Student: The target is 3'-phosphatase, 5'-polynucleotide kinase: MAKLSGGLNNWYVVPVKHPQRKEQEPYQAECEDIIQALGMTFDEGCAFKALWRNAAARMGNGKPGNTAVYDAEKLVHYANRILAKEKLASELFPDPATNVNTVGSYWHHTNNGKPHFTKEFSFIEIVYKDERDEIYSYNFNQLSEIKWNWVHRYRITY

The starting minibinder is: GLDLEKVEELDRWAEEAIENGMDLEEIVAILRKRVIEFAMETKDPETREKLRLLAYDILFRQIAMREEGVPDEEIKEAIYFVIKRLYYIAQ

Folding the sequences together gives this model.
């Protein structure tokens, strides 16, 4: 009962009766817990809440005063903000190593060799093949310190 | 988590920088640099990801607000949300 930001408002709590993992006991999922665990951005969290409470309403657990149209409009609003951010990120920070430019960019796997970087970045995260549990961080000026033949995957933050 | 003392130092710096009329681009650059330094130093993957995304959010908020015609002084106040988020992450 300690998680009241969604708990007393039942439309942000749902019982998960058949968890995907066999060993997981049924549990009560709270919308805010998932937002926090994934580190969602503000816009992502707002879009997620709109989806969540609209689905809750169809199950008979809706937020008083909300309509399906209202929640759909909120979802569209925050989705447009997410899209605008992704388009801007793609324009400002194109990644020449891949086709994908997103806020929260994807890990890139290398086949032994330094990627071609056409734009300076704030830092790069490296996971080496023989130390898969460790993440090493380098700034743009430290690219020569990276043992590229041993890199399993990397991620750029502009 | 984050070193709370370092977050408090950045908080004081940001407040003073805004009061002294520091240029918006300079404030954004310094805030992003500090957040990225926090991200590079953090061992916890969840915290690191929040910080990485926060660094992007700072930049995109500035650009989006300018494109909408928001005056720079108002953008400076809005960007102060970074400090609030850092206290949250420091818990």
């Amino acid at each position: 009962m300690a998680k009241l930001s969604g708990g007393l408002n039942n439309w942000y709590v749902v019982p998960v009766k058949h968890p995907q993992r066999k060993e997981q006991e049924p549990y009560q999922a709270e919308c805010e817990d998932i937002i926090q665990a994934l580190g969602m951005t503000f816009d992502e969290g707002c879009a997620f809440k709109a989806l969540w409470r609209n689905a809750a309403a169809r199950m008979g657990n809706g937020k008083p005063g909300n309509t399906a149209v209202y929640d759909a409009e909120k979802l569209v609003h925050y989705a447009n903000r997410i899209l605008a951010k992704e388009k801007l990120a793609s324009e400002l920070f194109p990644d020449p190593a891949t086709n994908v430019n997103t806020v929260g960019s994807y890990w890139h796997h290398t086949n032994n060799g330094k990627p071609h970087f056409t734009k300076e970045f704030s830092f790069i995260e490296i996971v080496y093949k023989d130390e898969r549990d460790e993440i090493y961080s380098y700034n743009f000026n430290q690219l020569s310190e990276i043992k590229w033949n041993w890199v399993h995957r990397y991620r750029i933050t502009y | 988590g984050l070193d709370l003392e370092k977050v408090e130092e950045l908080d004081r710096w940001a407040e003073e920088a805004i009061e002294n009329g520091m240029d918006l681009e300079e404030i954004v650059a310094i805030l992003r640099k500090r957040v990225i330094e926090f991200a590079m130093e953090t061992k916890d993957p969840e915290t690191r990801e929040k910080l990485r995304l926060l660094a992007y959010d700072i930049l995109f908020r500035q650009i989006a607000m300018r494109e909408e015609g928001v005056p720079d002084e108002e953008i400076k106040e809005a960007i102060y949300f970074v400090i609030k988020r850092l206290y949250y992450i420091a818990q």

Tutor: All structures and outcomes here are computed predictions, so real binding may differ.

Student: Suppose I order binder Phe60 to Tyr, in helix 3, where the original contacts are uncertain. Should it bind better or worse?

Tutor: Worse; predicted binding drops. Tyrosine adds a hydroxyl, but neither design docks reliably enough to explain the loss. The start remains our template, the best design so far.

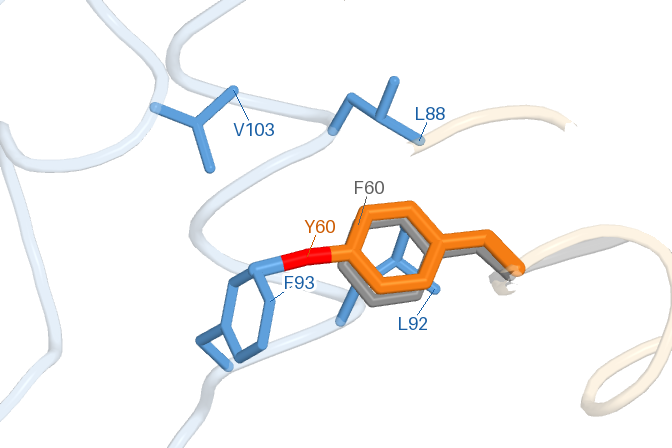
Binder Phe60 to Tyr is overlaid near target Leu88, Leu92 and Phe93, with the old side chain gray, the new orange and the target blue. Each close-up shows one of several predicted models, with close polar atoms joined by dashes; a bond that most other predictions lack is treated as absent in the text.

Student: Is Glu46 to Asp, Arg48 to Met and Tyr56 to Trp, all in the binder's helix 3, an upgrade?

Tutor: No, a predicted downgrade. It shortens an acid, removes a positive charge and enlarges a ring, and I can't separate those effects.

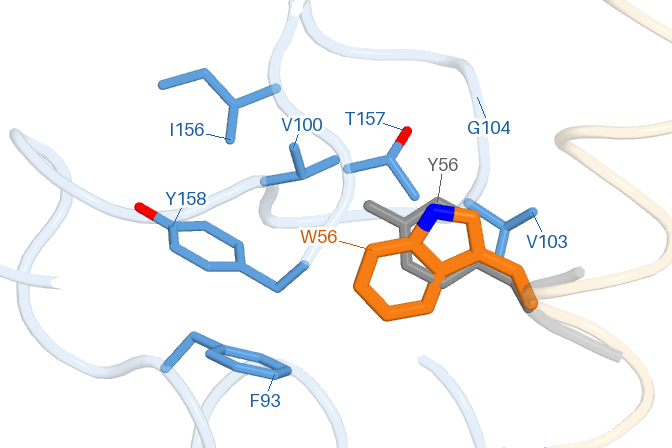
Binder Tyr56 to Trp is shown with target Phe93, Val100 and Tyr158.

Student: Would Arg52 to Ser with Phe60 to Tyr, in that same helix, make a stronger or weaker binder?

Tutor: Weaker, by prediction. Serine gives up arginine's reach and charge, but the docking is too uncertain to identify a lost partner.

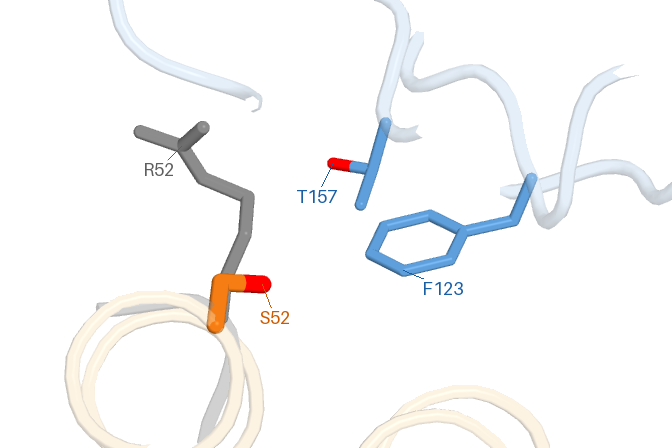
Binder Arg52 to Ser is overlaid near target Phe123 and Thr157.

Student: Does binder Leu59 to Asp, also in helix 3, sacrifice strength?

Tutor: Yes, modelled strength falls. Placement remains unresolved, though aspartate is a poorer helix former than leucine and costly to bury.

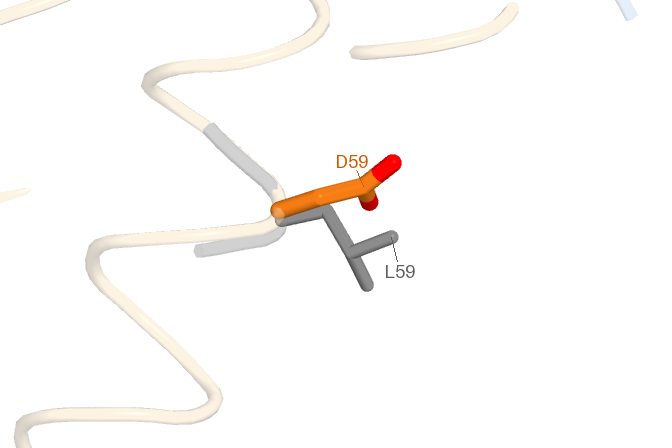
Binder Leu59 to Asp is overlaid with no target residue nearby.

Student: Tighter or looser after Arg48 to Ala, Glu49 to Asp and Leu53 to Lys, along the binder's helix 3?

Tutor: Looser is the prediction. Charge and size change together, and there are no dependable contacts to single out a cause.

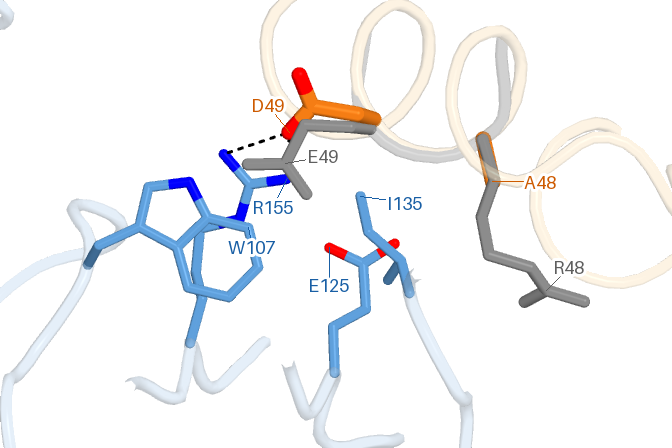
Binder Glu49 to Asp and Arg48 to Ala are overlaid near target Glu125 and Arg155.

Student: Does the binder gain affinity from Arg32 to Leu and Ala39 to Trp in helix 2, plus Phe60 to Trp?

Tutor: No, expected affinity falls. The added hydrophobic bulk still yields no convincing docking.

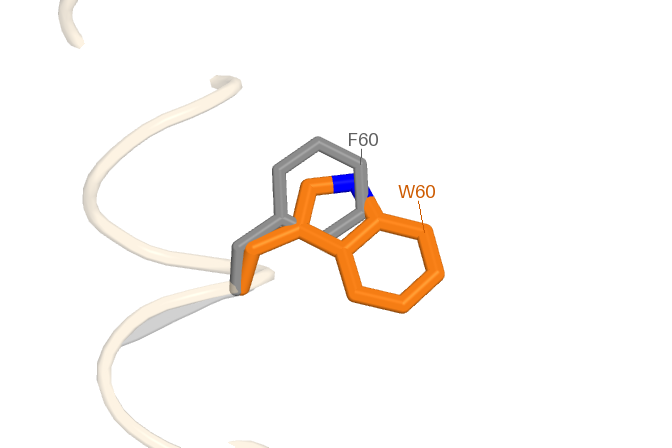
Binder Phe60 to Trp is overlaid with no target residue nearby.

Student: Would ordering Lys50 to Gln, in helix 3, get me a better or worse binder?

Tutor: Neither; predicted binding is about the same. That charge seems dispensable here, although its surroundings are uncertain.

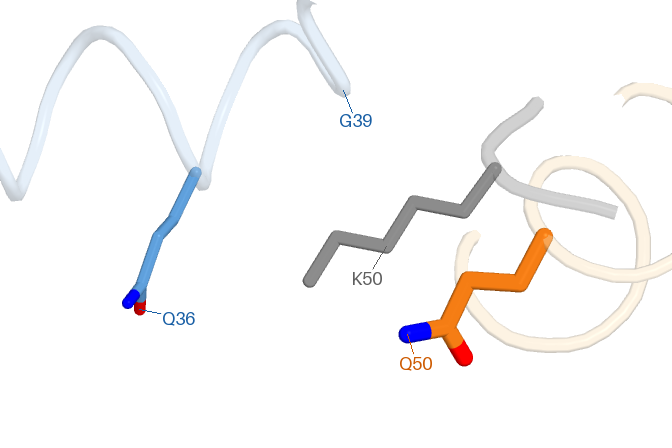
Binder Lys50 to Gln is shown with target Gln36 and Gly39.

Student: Is combining Arg32 to Leu, Glu46 to Gln and Arg52 to Gly an upgrade for the binder?

Tutor: No, a computed downgrade. Three charges disappear, and glycine may loosen helix 3, but no reliable complex confirms either explanation.

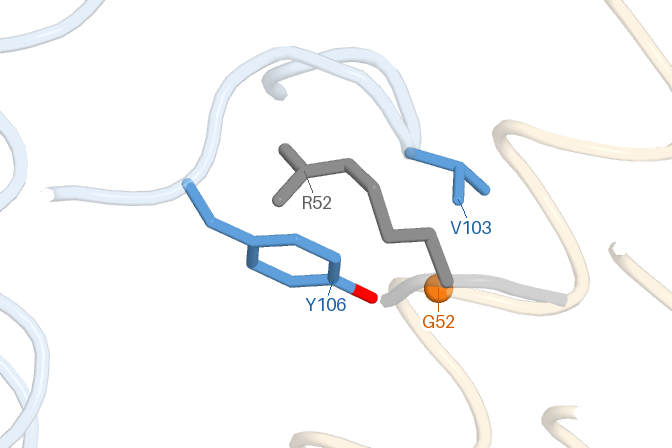
Binder Arg52 to Gly is overlaid near target Val103 and Tyr106.

Student: Stronger or weaker with binder Lys50 to Arg, which keeps the charge?

Tutor: Neither; predicted strength is comparable, and docking stays unsettled. Position 50 apparently tolerates different long polar side chains. The template is still the start.

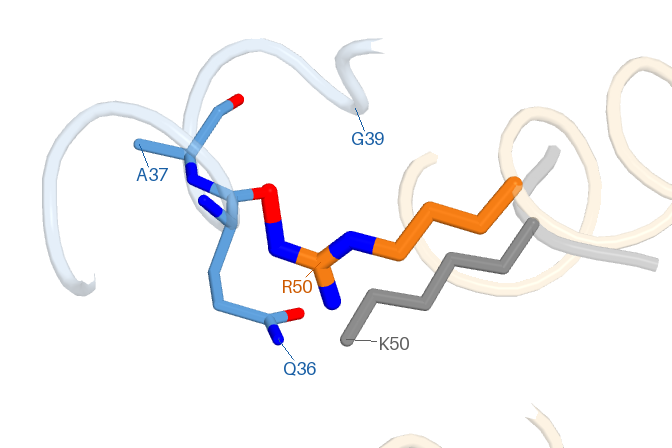
Binder Lys50 to Arg is shown with target Gln36, Ala37 and Gly39.

Student: Does Glu46 to Pro with Arg61 to Gln, both in the binder's helix 3, sacrifice strength?

Tutor: No, predicted strength improves, and this becomes the template. A credible interface appears: binder Gln61 rests against target Phe42 and hydrogen-bonds to target Asp43 and Lys85. That lysine may have repelled the old arginine. Binder Pro46 has no consistent partner but might stabilize the helix's beginning, so either mutation could contribute.

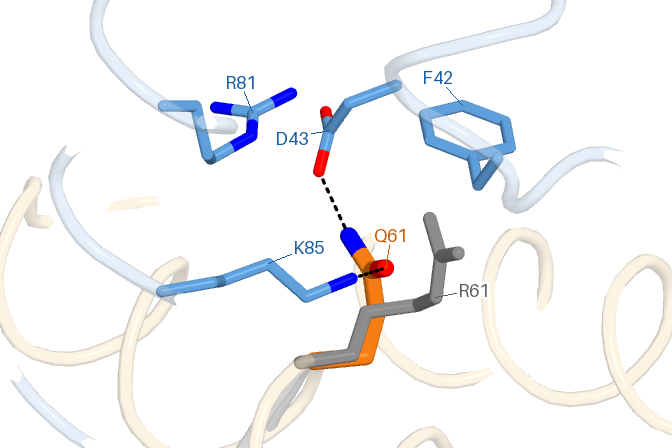
Binder Arg61 to Gln is overlaid near target Phe42, Asp43, Arg81 and Lys85.

Student: Tighter or looser after binder Arg52 to Glu, Gln61 to Ala and, in helix 4, Arg85 to Glu?

Tutor: In the template, Arg52 forms a salt bridge with target Glu125, hydrogen-bonds to its Thr157 and Gly104 backbone, and lies against its Phe123 and like-charged Arg155. Binder Gln61 has the contacts just described, and Arg85 hydrogen-bonds to target Gly39's backbone. Predicted binding becomes far looser, and reliable docking vanishes. Disrupting several polar anchors together probably explains it, so the template stays.

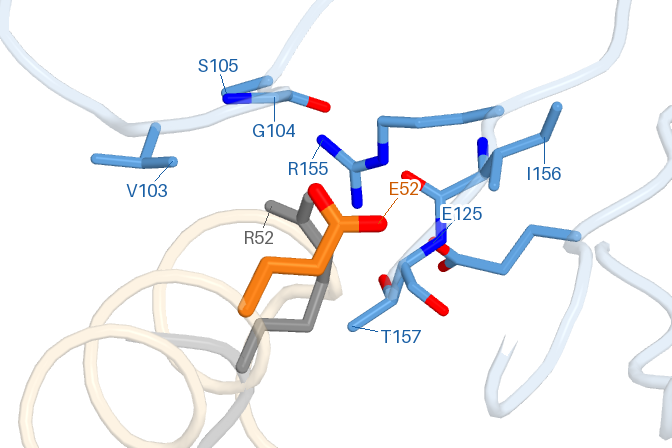
Binder Arg52 to Glu is overlaid near target Gly104, Glu125, Arg155 and Thr157.

Student: Binder Tyr87, in helix 4, has no lasting target contact. Does Tyr87 to Lys gain affinity?

Tutor: Yes, predicted affinity improves greatly, giving a new template. Lysine has no regular partner either, and binder Lys43 loses its salt bridge to target Glu134. The contacts don't explain this gain.

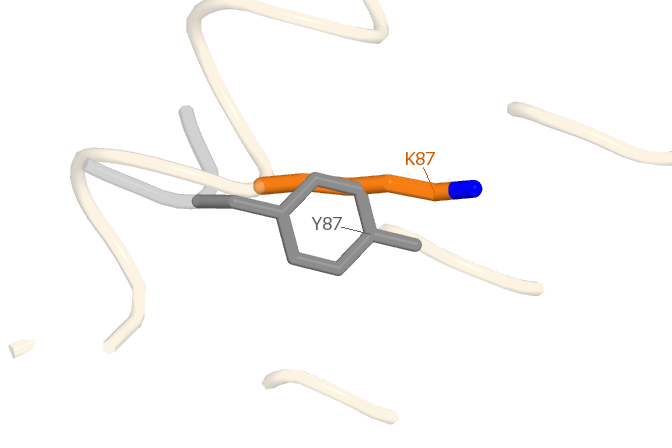
Binder Tyr87 to Lys is shown with no target residue nearby.

Student: Binder Leu59 also lacks a stable partner. If I order Leu59 to Phe, should binding be better or worse?

Tutor: Neither; the prediction is about the same, so leucine stays. The ring reaches target Leu92, but other contacts shift, including loss of the bridge between binder Arg52 and target Glu125. Gains and losses may cancel.

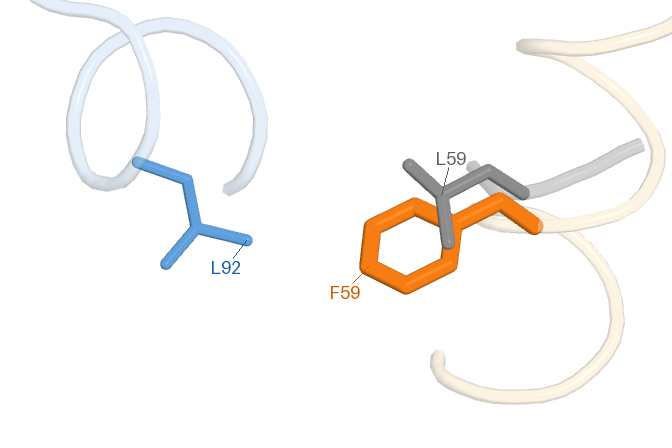
Binder Leu59 to Phe is shown with target Leu92.

Student: Is Leu59 to Phe with Phe60 to Tyr an upgrade? Binder Phe60 currently nestles against target Lys85, Leu88, Ala89, Leu92 and Phe93.

Tutor: No, a large predicted downgrade. Of those partners, Tyr60 keeps only Lys85 and Leu88, while binder Phe59 merely grazes target Tyr158. Since Phe59 alone is neutral, the hydroxyl seems to suit this largely hydrophobic patch poorly, at least in this background.

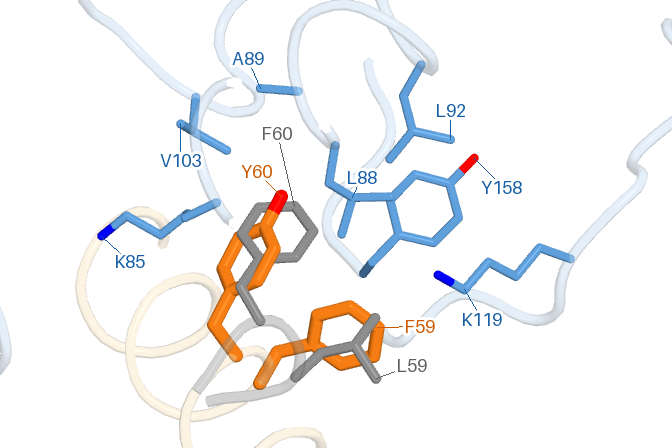
Binder Leu59 to Phe and Phe60 to Tyr are shown with target Lys85, Leu88, Leu92 and Tyr158.

Student: Stronger or weaker with Leu59 to Phe, Phe60 to Tyr and Glu25 to Lys? Binder Glu25, in helix 2, makes no sustained target contact.

Tutor: Far stronger, by prediction, and all three enter the template. Binder Phe59 meets target Leu92, while Tyr60 lies against target Lys85, Leu88 and Ala89. Binder Lys43 regains its bridge to target Glu134, though some other polar contacts disappear. Only Lys25 distinguishes this from the previous variant, so it accounts for the turnaround. It has no persistent partner, suggesting an indirect effect, perhaps through electrostatics or helix positioning.

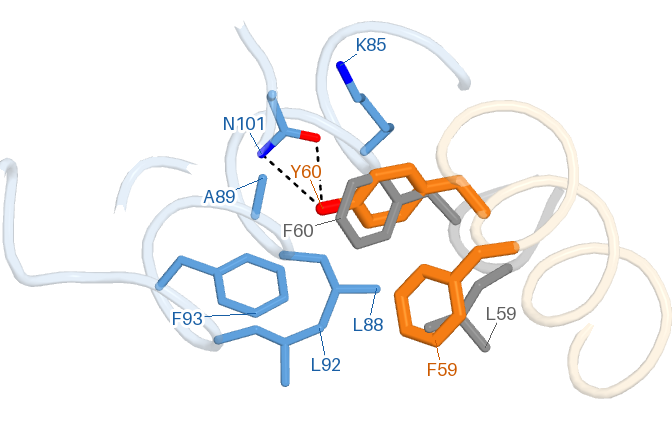
Binder Leu59 to Phe and Phe60 to Tyr are shown with target Lys85, Leu88, Ala89 and Leu92.

Student: Does Pro45 to Ala with Arg48 to Tyr, early in the binder's helix 3, sacrifice strength? Pro45 has no regular partner; Arg48 forms a salt bridge with target Glu125 and hydrogen-bonds to target Ser137.

Tutor: Yes, modelled strength drops, so neither is kept. Tyr48 touches target Phe123 and hydrogen-bonds to Glu125, but loses the charge pairing and the serine bond. That may be the cost, although removing proline could also matter.

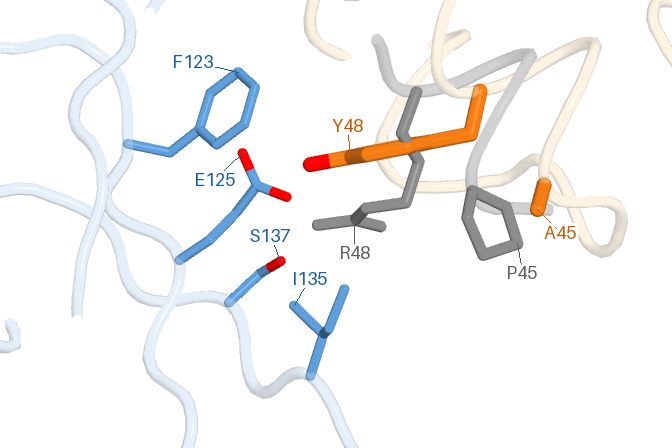
Binder Arg48 to Tyr and Pro45 to Ala are shown with target Phe123, Glu125 and Ser137.

Student: Binder Ile36, in helix 2, sits against target Ser122 and Phe123. Tighter or looser after Ile36 to Thr?

Tutor: Looser in the prediction, so isoleucine stays. Threonine keeps both neighbours, but being smaller and polar, it probably covers the aromatic ring less well. Binder Tyr56 also loses its contact with target Val100 and its hydrogen bond to target Tyr158's backbone.

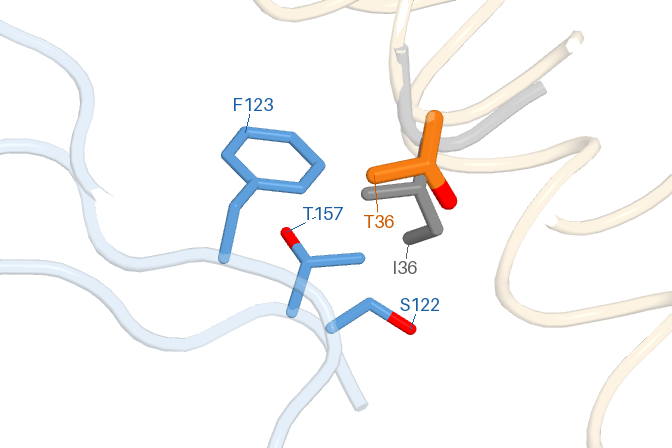
Binder Ile36 to Thr is shown with target Ser122, Phe123 and Thr157.

Student: Does binder Arg48 to Lys with Gln61 to Tyr gain affinity? Arg48 holds target Glu125 and Ser137; Gln61 touches target Phe42 and now hydrogen-bonds to its Asp43 and Arg81.

Tutor: No, expected affinity is essentially unchanged, and the template stays. Lys48 keeps the serine bond and touches target Glu125 and Ile135 without a salt bridge. Tyr61 retains only the Phe42 contact. Perhaps packing compensates for the lost polar bonds.

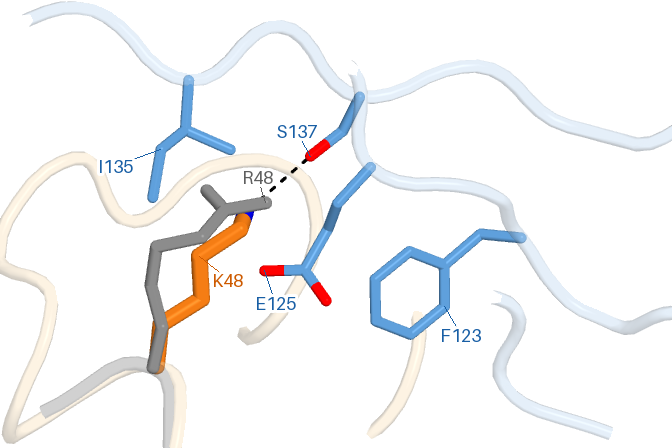
Binder Arg48 to Lys is shown with target Glu125, Ile135 and Ser137.

Student: Which design comes out best overall?

Tutor: The current template, with Glu25 to Lys, Glu46 to Pro, Leu59 to Phe, Phe60 to Tyr, Arg61 to Gln and Tyr87 to Lys. It has a confidently modelled interface and is predicted to bind far better than the start: GLDLEKVEELDRWAEEAIENGMDLKEIVAILRKRVIEFAMETKDPPTREKLRLLAYDIFYQQIAMREEGVPDEEIKEAIYFVIKRLKYIAQ

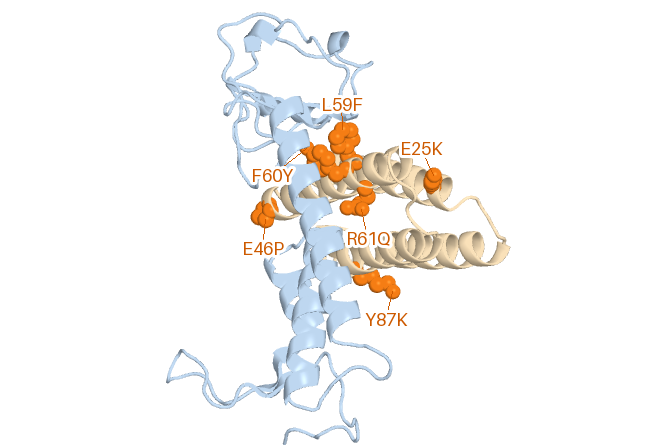
The whole complex shows the target pale blue and the binder pale orange, with mutated side chains as orange spheres.

Student: So what does this target want from a binder?

Tutor: The predictions favor hydrophobic packing edged with polar contacts. Binder Ile36, Ala39 and Met40 cover target Phe123. Binder aromatics at 56, 59 and 60 meet the target's Leu88, Leu92, Phe93 and Val100, and binder Phe81 meets target Phe42.

Around these, they favor long, positively charged side chains at binder 48, near target Glu125, and arginines at 52 and 85 that bond to the target backbone. Binder acids at 49, 68 and 74 pair with target Arg155 or Arg81, and a neutral residue suits 61. Lysines at binder 25 and 87 help without steady contact.

They argue against threonine at binder 36, stripping the polar anchors at 52, 61 and 85 together, and introducing Tyr60 without Lys25.